# Binding a Bacillaceae Asp23/Gls24 protein

A tyrosine on an exposed strand, its backbone available for hydrogen bonding, marks this site on the target, an Asp23/Gls24 family envelope stress response protein from Bacillaceae.

Target sequence: MKVIVKILEDGHLYMSEQIVLDLCEHVLEEMKPKLQLLPLLKDQVKTWIRKDFKNGIEISIHDNQLHILAKVSILNGECLPTLIQTFQSLVISELEEMTGFKVGSIDVKVEAVHFQS

Starting minibinder, 94 residues: MKKEKIGFLLNLFKGNENLFEEGNGRSYAKYLAELIERFLKRFGDELSEEEKEEIEEIIEKLRDIRENVPPEESLEEVEKEAEEFKKILEKILQ

The predicted pose of the binder on its target:
């Protein structure tokens, strides 16, 4: 599991990438069924492609700021800009409150539309 | 819902038992005290008075470490207080 490094005055802070992934997934779970992560079923055939199996979330750090990319599916009929802004605001709030890491960007790619059965 | 968010915070400490690299524990004491203060502000209304007192004592010890403990001894002291906070979170989740 990759670690995220925050630079402090006299040292380094190491945080598991899994913590950020778990927070993002928690926010998306609260927003279901309107917004959800893309399934990565195609990548299971190739096996062991670990970054693609992070449920469509990519995380990096630049200049002590978190940068997040999330690939999502939206429920048919929903207002896309509003949902994306809500997701971004919740993730930023939760991450900064829980970890103290600053969020530099959250990019959301809507790659699918799903329907409620 | 409260317990899921406390669980994420607990995973910060459990998944990163080497959360602090070798170095000066005073900066880590500052970071940890600030993190615990944010926790107390956010979840304090959901804690017992005993839990609050235990957490406030940890914050006070971390501030003391930052100001009074020699740099070469401070990391061990911070790690001890981090473990105490972790134990409190585990009790809350029970």
């Amino acid at each position: 599991m990759k670690v995220i490094v925050k630079i402090l005055e006299d040292g380094h802070l190491y945080m598991s990438e899994q913590i950020v992934l778990d927070l993002c997934e928690h926010v998306l779970e609260e927003m279901k069924p309107k917004l959800q992560l893309l399934p990565l079923l195609k990548d299971q055939v190739k096996t062991w492609i670990r970054k693609d199996f992070k449920n469509g979330i990519e995380i990096s750090i630049h200049d002590n700021q978190l940068h997040i990319l999330a690939k999502v599916s939206i429920l048919n009929g929903e207002c896309l800009p509003t949902l994306i802004q809500t997701f971004q605001s919740l993730v930023i709030s939760e991450l900064e409150e829980m970890t103290g890491f600053k969020v530099g960007s959250i990019d959301v790619k809507v790659e699918a539309v799903h329907f409620q059965s | 819902m409260k317990k899921e968010k406390i669980g994420f915070l607990l995973n910060l400490f459990k998944g990163n038992e080497n959360l602090f690299e070798e170095g000066n524990g005073r900066s880590y004491a500052k970071y940890l005290a600030e993190l615990i203060e944010r926790f107390l502000k956010r979840f304090g209304d959901e804690l017992s008075e005993e839990e609050k007192e235990e957490i406030e004592e940890i914050i006070e010890k971390l501030r003391d470490i930052r100001e009074n403990v020699p740099p070469e001894e401070s990391l061990e002291e911070v790690e001890k207080e981090a473990e105490e906070f972790k134990k409190i979170l585990e009790k809350i989740l029970q």

Structures and outcomes alike come from computer prediction, with nothing measured in the laboratory. Each trial makes replacements in the parent, the best binder so far, and they carry forward only if predicted binding is stronger.

## Trial 1: Leu12Met

Q: Leu12, in the binder's first helix, rests against target Met15 and Ile19. What does methionine do here?

A: Predicted binding is about the same. Met12 keeps Ile19 and trades Met15 for target Thr99, suggesting room for another hydrophobic shape.

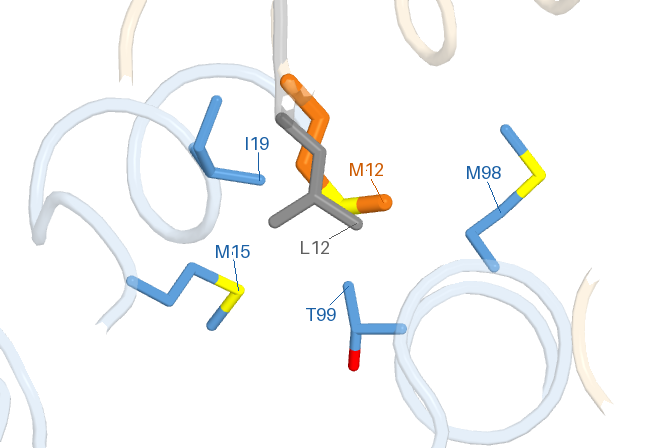
Leu12Met (old side chain gray, new orange) with target Met15, Ile19, Met98 and Thr99 (blue). Only one of the repeated predictions is pictured each time, with dashes for its possible hydrogen bonds; the discussion ignores those that don't recur across predictions.

## Trial 2: Asn24Ala

Q: Binder loop residue Asn24 touches target Asp10. What if it becomes alanine?

A: Predicted binding hardly changes. Alanine still touches Asp10, so the amide seems dispensable.

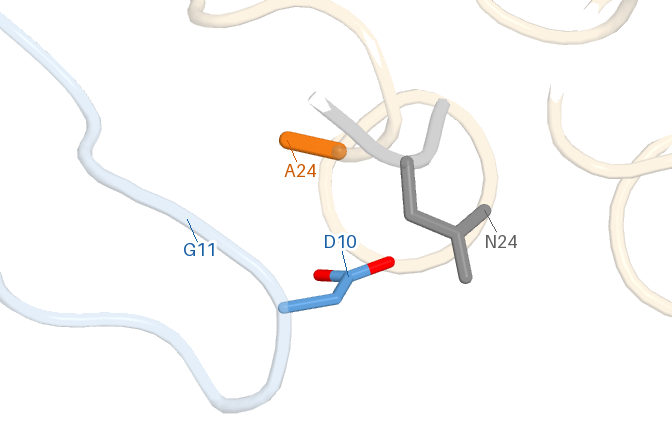
Asn24Ala with target Asp10 and Gly11.

## Trial 3: Glu4Ala/Leu12Gln

Q: In the binder's first helix, Glu4 hydrogen-bonds to target His26, while Leu12 covers target Met15 and Ile19. How do alanine and glutamine fare?

A: Predicted binding is far weaker, and the binder cannot be placed reliably. A lost hydrogen bond and a polar group on a hydrophobic patch could both contribute.

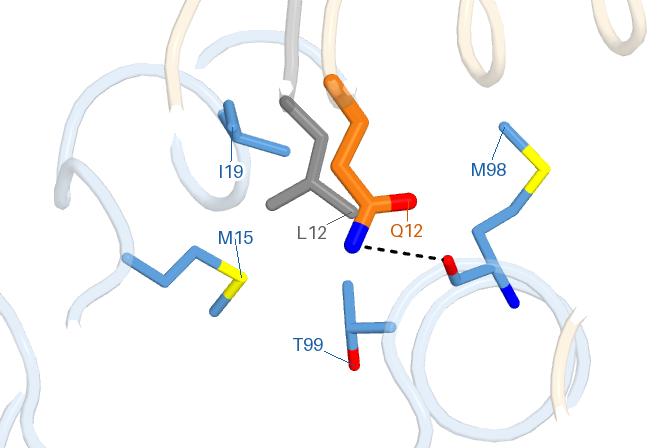
Leu12Gln with target Met15, Ile19, Met98 and Thr99.

## Trial 4: Phe20His

Q: Phe20, on the binder's strand, contacts target Leu13. What happens with histidine?

A: Predicted binding is stronger, making this the parent. His20 lies against target Tyr14 and pairs with its backbone, while binder Asn18 pairs with target Ser16. The strands may align better, though backbone bonds do not require histidine.

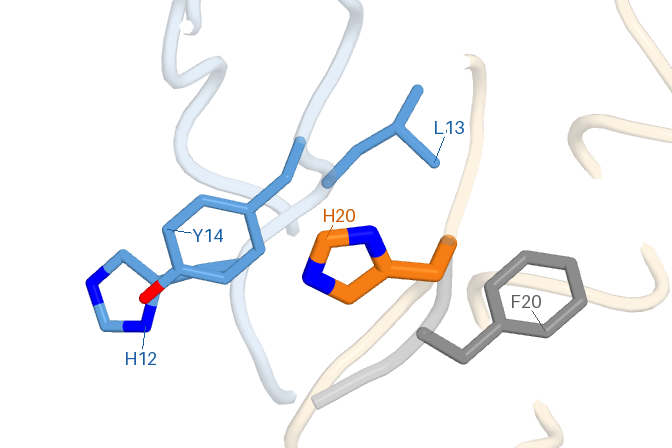
Phe20His with target His12, Leu13 and Tyr14.

## Trial 5: Phe8Ile/Glu21Tyr

Q: The binder's helical Phe8 touches target Ile19, Leu23 and Met98, and its strand residue Glu21 touches target Leu13. What do isoleucine and tyrosine bring?

A: Stronger predicted binding, so both carry forward. Ile8 meets target Asp22, Leu23 and Met98. Tyr21 spreads over target Leu8, Gly11, His12 and Leu13 and hydrogen-bonds to the backbone of Asp10 and Gly11. That broad coverage plausibly helps, but neither replacement is tested alone.

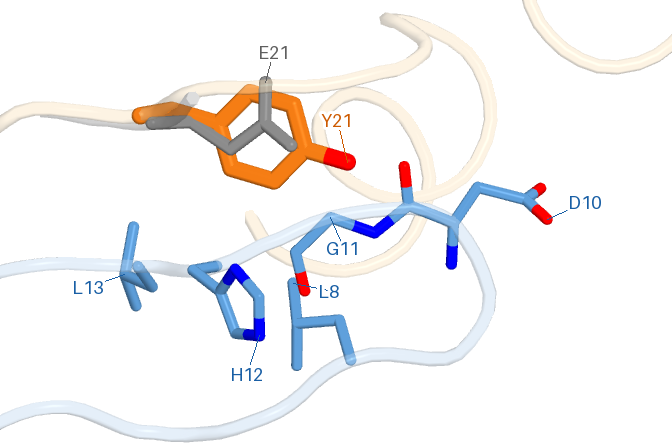
Glu21Tyr with target Leu8, Asp10, Gly11, His12 and Leu13.

## Trial 6: Met1Ser/Leu9Met

Q: The binder's terminal Met1 grazes target His26, and its helical Leu9 scarcely reaches target Met98. What about serine and methionine?

A: The pair strengthens predicted binding and joins the parent. Ser1's backbone hydrogen-bonds to target Glu30. Binder Met9 and Phe43 settle against target Met98, and binder Leu35 against target Thr99. Either the terminal bond or closer packing could be responsible.

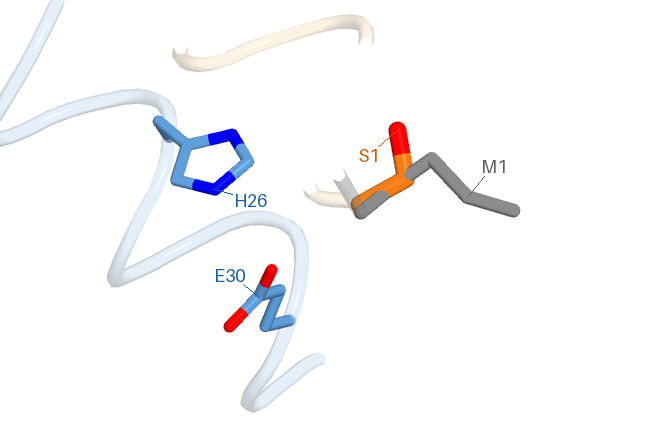
Met1Ser with target His26 and Glu30.

## Trial 7: Tyr21Arg/Glu22Tyr

Q: Binder Tyr21 covers the turn around target Gly11, while binder Glu22 bonds to target Tyr14 and the His12 backbone. What follows from arginine and tyrosine?

A: Predicted binding becomes much weaker. Arg21 makes only glancing contact, and Tyr22 touches Tyr14 without those hydrogen bonds. Losing the ring at 21 and the pairing at 22 probably loosens the strand.

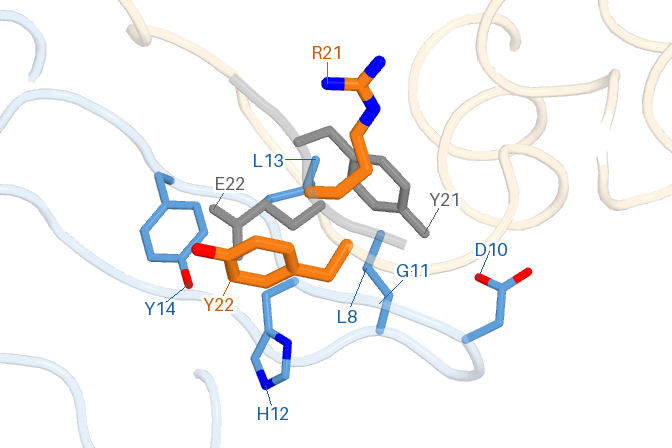
Tyr21Arg/Glu22Tyr with target Leu8 and Asp10 through Tyr14.

## Trial 8: Asn18Asp/Leu19Tyr

Q: Binder loop residue Asn18 pairs with target Ser16 and touches Ile19; binder Leu19 lies on target Leu13 and Met15. How do aspartate and tyrosine compare?

A: They give far weaker predicted binding. Tyr19 keeps leucine's partners, but Asp18 moves to target Val3 as the pose shifts. Added charge or bulk may disturb the pairing.

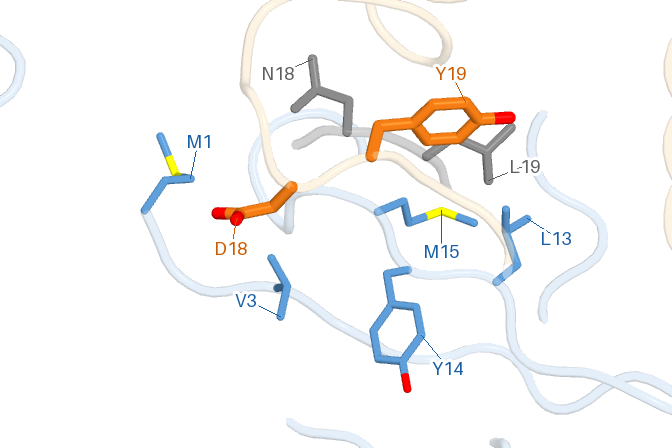
Asn18Asp/Leu19Tyr, the old binder overlaid on the new pose, with target Val3, Leu13 and Met15.

## Trial 9: Leu12Asn/Arg38Lys

Q: Binder Leu12 contacts target Met15 and Ile19, and Arg38, in the binder's second helix, bonds to target Glu97's backbone. What do asparagine and lysine do?

A: Predicted binding is weaker. Asn12 leaves the hydrophobic patch to bond with target Met98's backbone, and Lys38 only brushes target Glu96 and Glu97. Lost hydrophobic contact is a plausible cost, though not isolated.

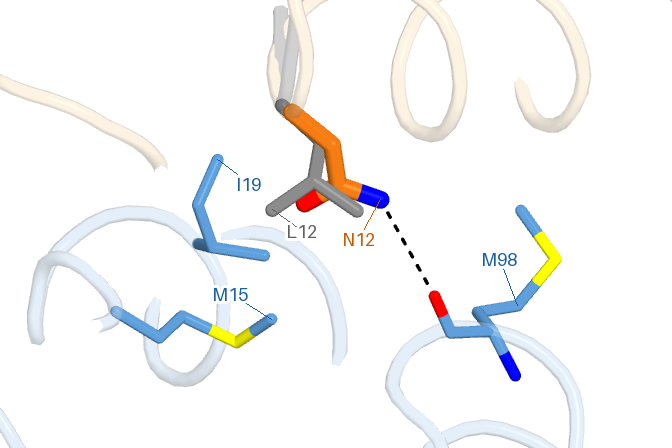
Leu12Asn with target Met15, Ile19 and Met98.

## Trial 10: Phe13Met

Q: Phe13, in the binder's first helix, has no consistent target contact. Does methionine change anything?

A: Predicted binding stays level. Met13 finds no lasting partner either, which likely explains why.

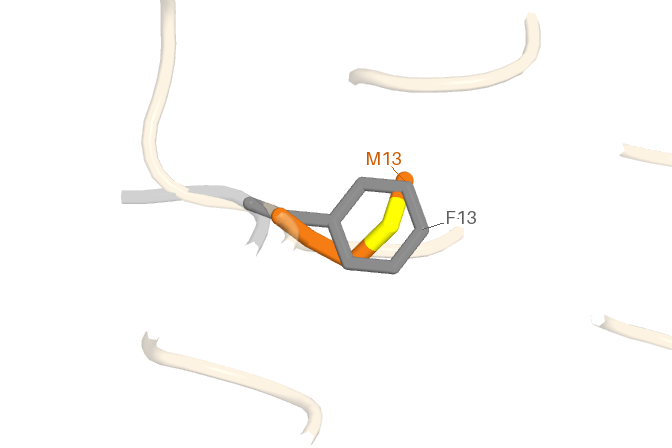
Phe13Met, with no target residue near enough to draw.

## Trial 11: Glu4Asn/Gly23Asn

Q: Binder Glu4 bonds to target His26, and Gly23, on the binder's strand, skims target Asp10 and Gly11. What if both become asparagine?

A: Weaker predicted binding results. Asn4 nearly loses His26. Asn23 bonds to Asp10's backbone, but binder Tyr21, Asn24 and Ser27 lose their bonds to that backbone. The rearrangement may cost more than it returns.

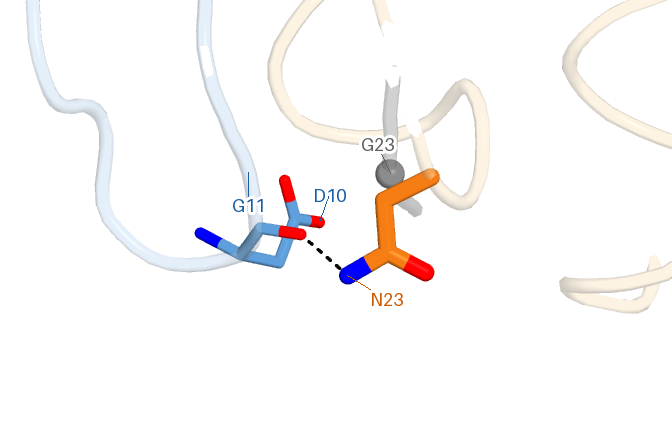
Gly23Asn with target Asp10 and Gly11.

## Trial 12: Ser27Lys/Tyr31Trp

Q: In the binder's second helix, Ser27 bonds to target Asp10, while Tyr31 touches target Leu13 and bonds to Thr99's backbone. How do lysine and tryptophan fare?

A: Predicted binding weakens. Lys27 forms a salt bridge with target Glu9, and Trp31 meets target Leu8 and Leu13, but the old hydrogen bonds disappear. The larger side chains may fit less well.

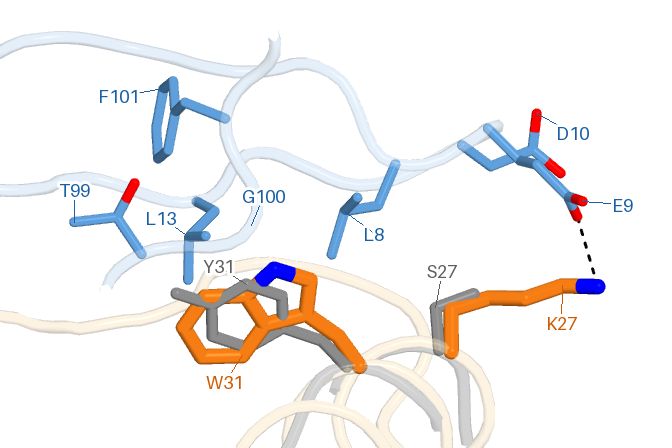
Ser27Lys/Tyr31Trp with target Leu8, Glu9, Asp10, Leu13 and Thr99.

## Trial 13: Met9Lys/Glu17Asp

Q: Binder Met9 rests on target Met98, and binder loop residue Glu17 on target Met1. What happens with lysine and aspartate?

A: This pair weakens predicted binding. Lys9 keeps Met98 and bonds to its backbone, but binder Phe43 loses Met98, and Asp17 merely grazes target Ser16. Charge may be unwelcome in the hydrophobic cluster, though the shorter acid could also matter.

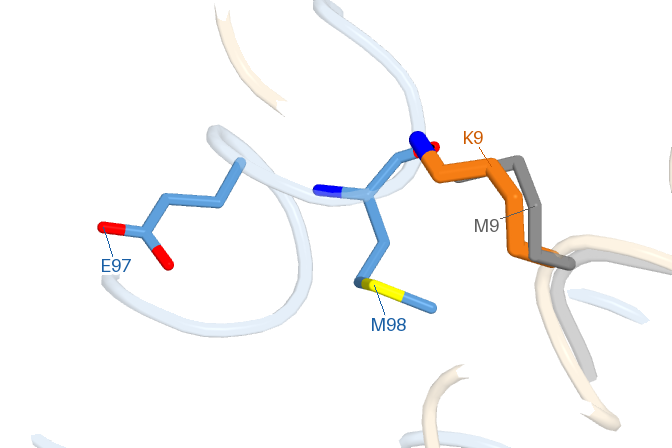
Met9Lys with target Glu97 and Met98.

## Trial 14: His20Phe

Q: Binder His20 pairs with target Tyr14. What does restoring phenylalanine do?

A: Predicted binding is essentially unchanged. Phe20 keeps the pairing and also touches target Val3. This parent apparently holds its alignment without histidine; the contacts do not explain why it mattered earlier.

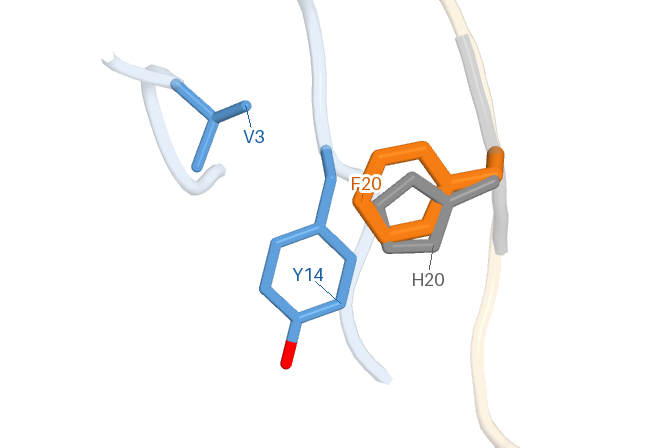
His20Phe with target Val3 and Tyr14.

## Trial 15: Arg38Thr

Q: Binder Arg38 touches target Glu97 and bonds to its backbone. How does threonine compare?

A: Predicted binding is similar. Thr38 touches Glu97 without the bond, which therefore seems optional. That points toward Leu12Asn as the liability in trial 9.

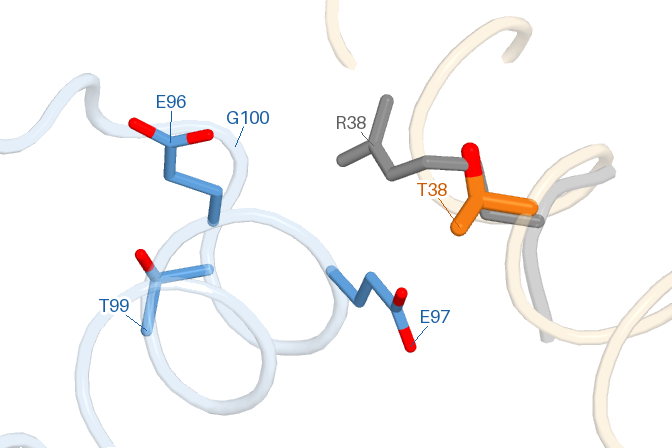
Arg38Thr with target Glu96, Glu97, Thr99 and Gly100.

## Trial 16: Tyr21Phe

Q: Binder Tyr21 bonds to the backbone of target Asp10 and Gly11. What if its hydroxyl goes?

A: Predicted binding holds steady. Phe21 loses those bonds but still covers target Leu8, Gly11, His12 and Leu13, suggesting that the ring does the work.

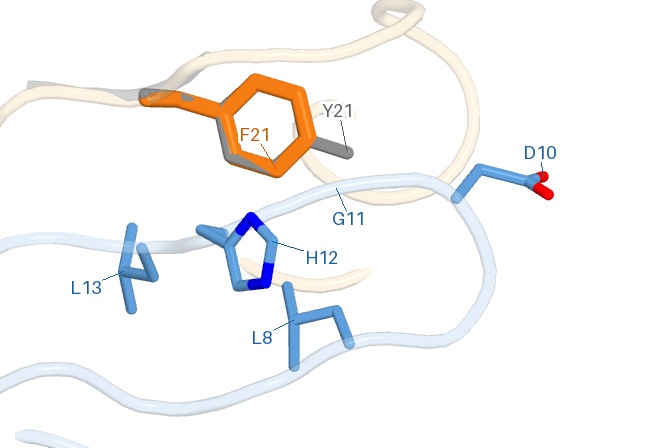
Tyr21Phe with target Leu8 and Asp10 through Leu13.

## Trial 17: Lys5Leu

Q: Lys5, in the binder's first helix, touches target His26 and forms a salt bridge with target Glu94. What does leucine do?

A: Predicted binding is stronger, and Leu5 enters the parent. It touches both residues and adds target Met98. Extending the hydrophobic cluster probably outweighs a salt bridge that competes with water.

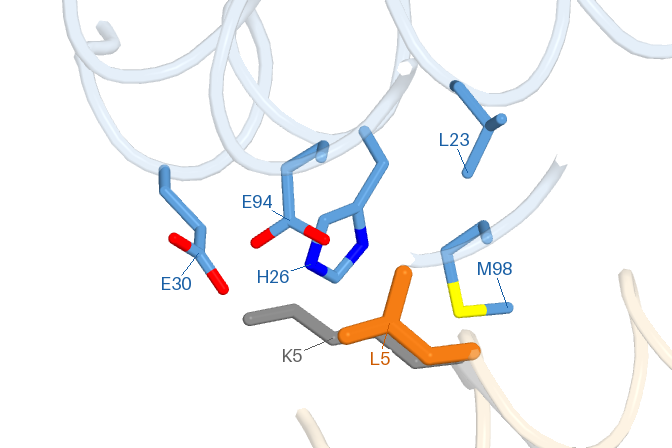
Lys5Leu with target His26, Glu94 and Met98.

## Trial 18: Asn18Thr/Tyr31Leu

Q: Binder Asn18 bonds to target Ser16, and binder Tyr31 spans target Leu13 and Thr99. What about threonine and leucine?

A: Little changes in predicted binding. Thr18 preserves the backbone pairing, perhaps the essential feature there. Leu31 only skims target Leu8, and the contacts leave its tolerance unexplained.

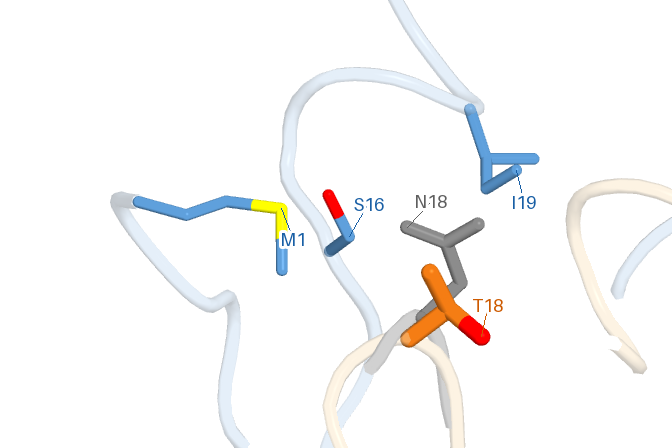
Asn18Thr with target Met1, Ser16 and Ile19.

## Trial 19: Glu4Ser/Gly23Met

Q: Binder Glu4 lies against and bonds to target His26, while binder Gly23 brushes target Asp10 and Gly11. How do serine and methionine fare?

A: Predicted binding is weaker. Ser4 keeps the bond but not the packing. Met23 touches target Gly11, while binder Tyr21 and Asn24 lose bonds to Asp10's backbone. Crowding at the turn or less contact with His26 could be the cause.

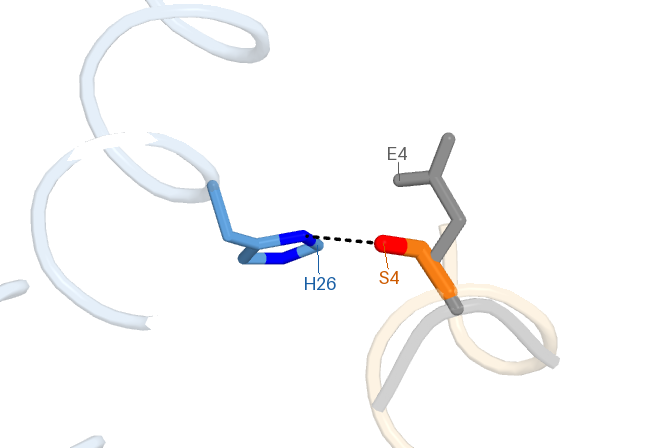
Glu4Ser with target His26.

## What this target wants

The best design comes from trial 17 and carries Met1Ser/Lys5Leu/Phe8Ile/Leu9Met/Phe20His/Glu21Tyr. Its predicted binding is far stronger than the starting design's, with a confidently modelled interface.

Final sequence: SKKELIGIMLNLFKGNENLHYEGNGRSYAKYLAELIERFLKRFGDELSEEEKEEIEEIIEKLRDIRENVPPEESLEEVEKEAEEFKKILEKILQ

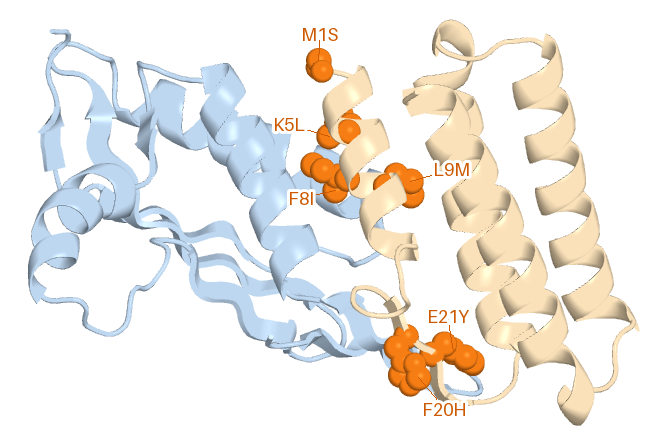
The final complex, target pale blue and binder pale orange, with changed side chains as orange spheres.

The predictions favor backbone pairing from binder positions 18, 20, 22 and 24 to target Ser16, Tyr14, His12 and Asp10, with tyrosine or phenylalanine at binder position 21 covering the turn. They also favor hydrophobic side chains at binder positions 5, 8, 9 and 12, facing target Met15, Ile19, Leu23 and Met98. Binder positions 13, 24 and 38 tolerate the single replacements tried.

The cautions come from paired replacements and are less certain. In the binder, the predictions favor keeping Glu4, Leu19, Glu22, Gly23 and Ser27, and avoiding polar residues at 12 or charges at 9, 18 and 21.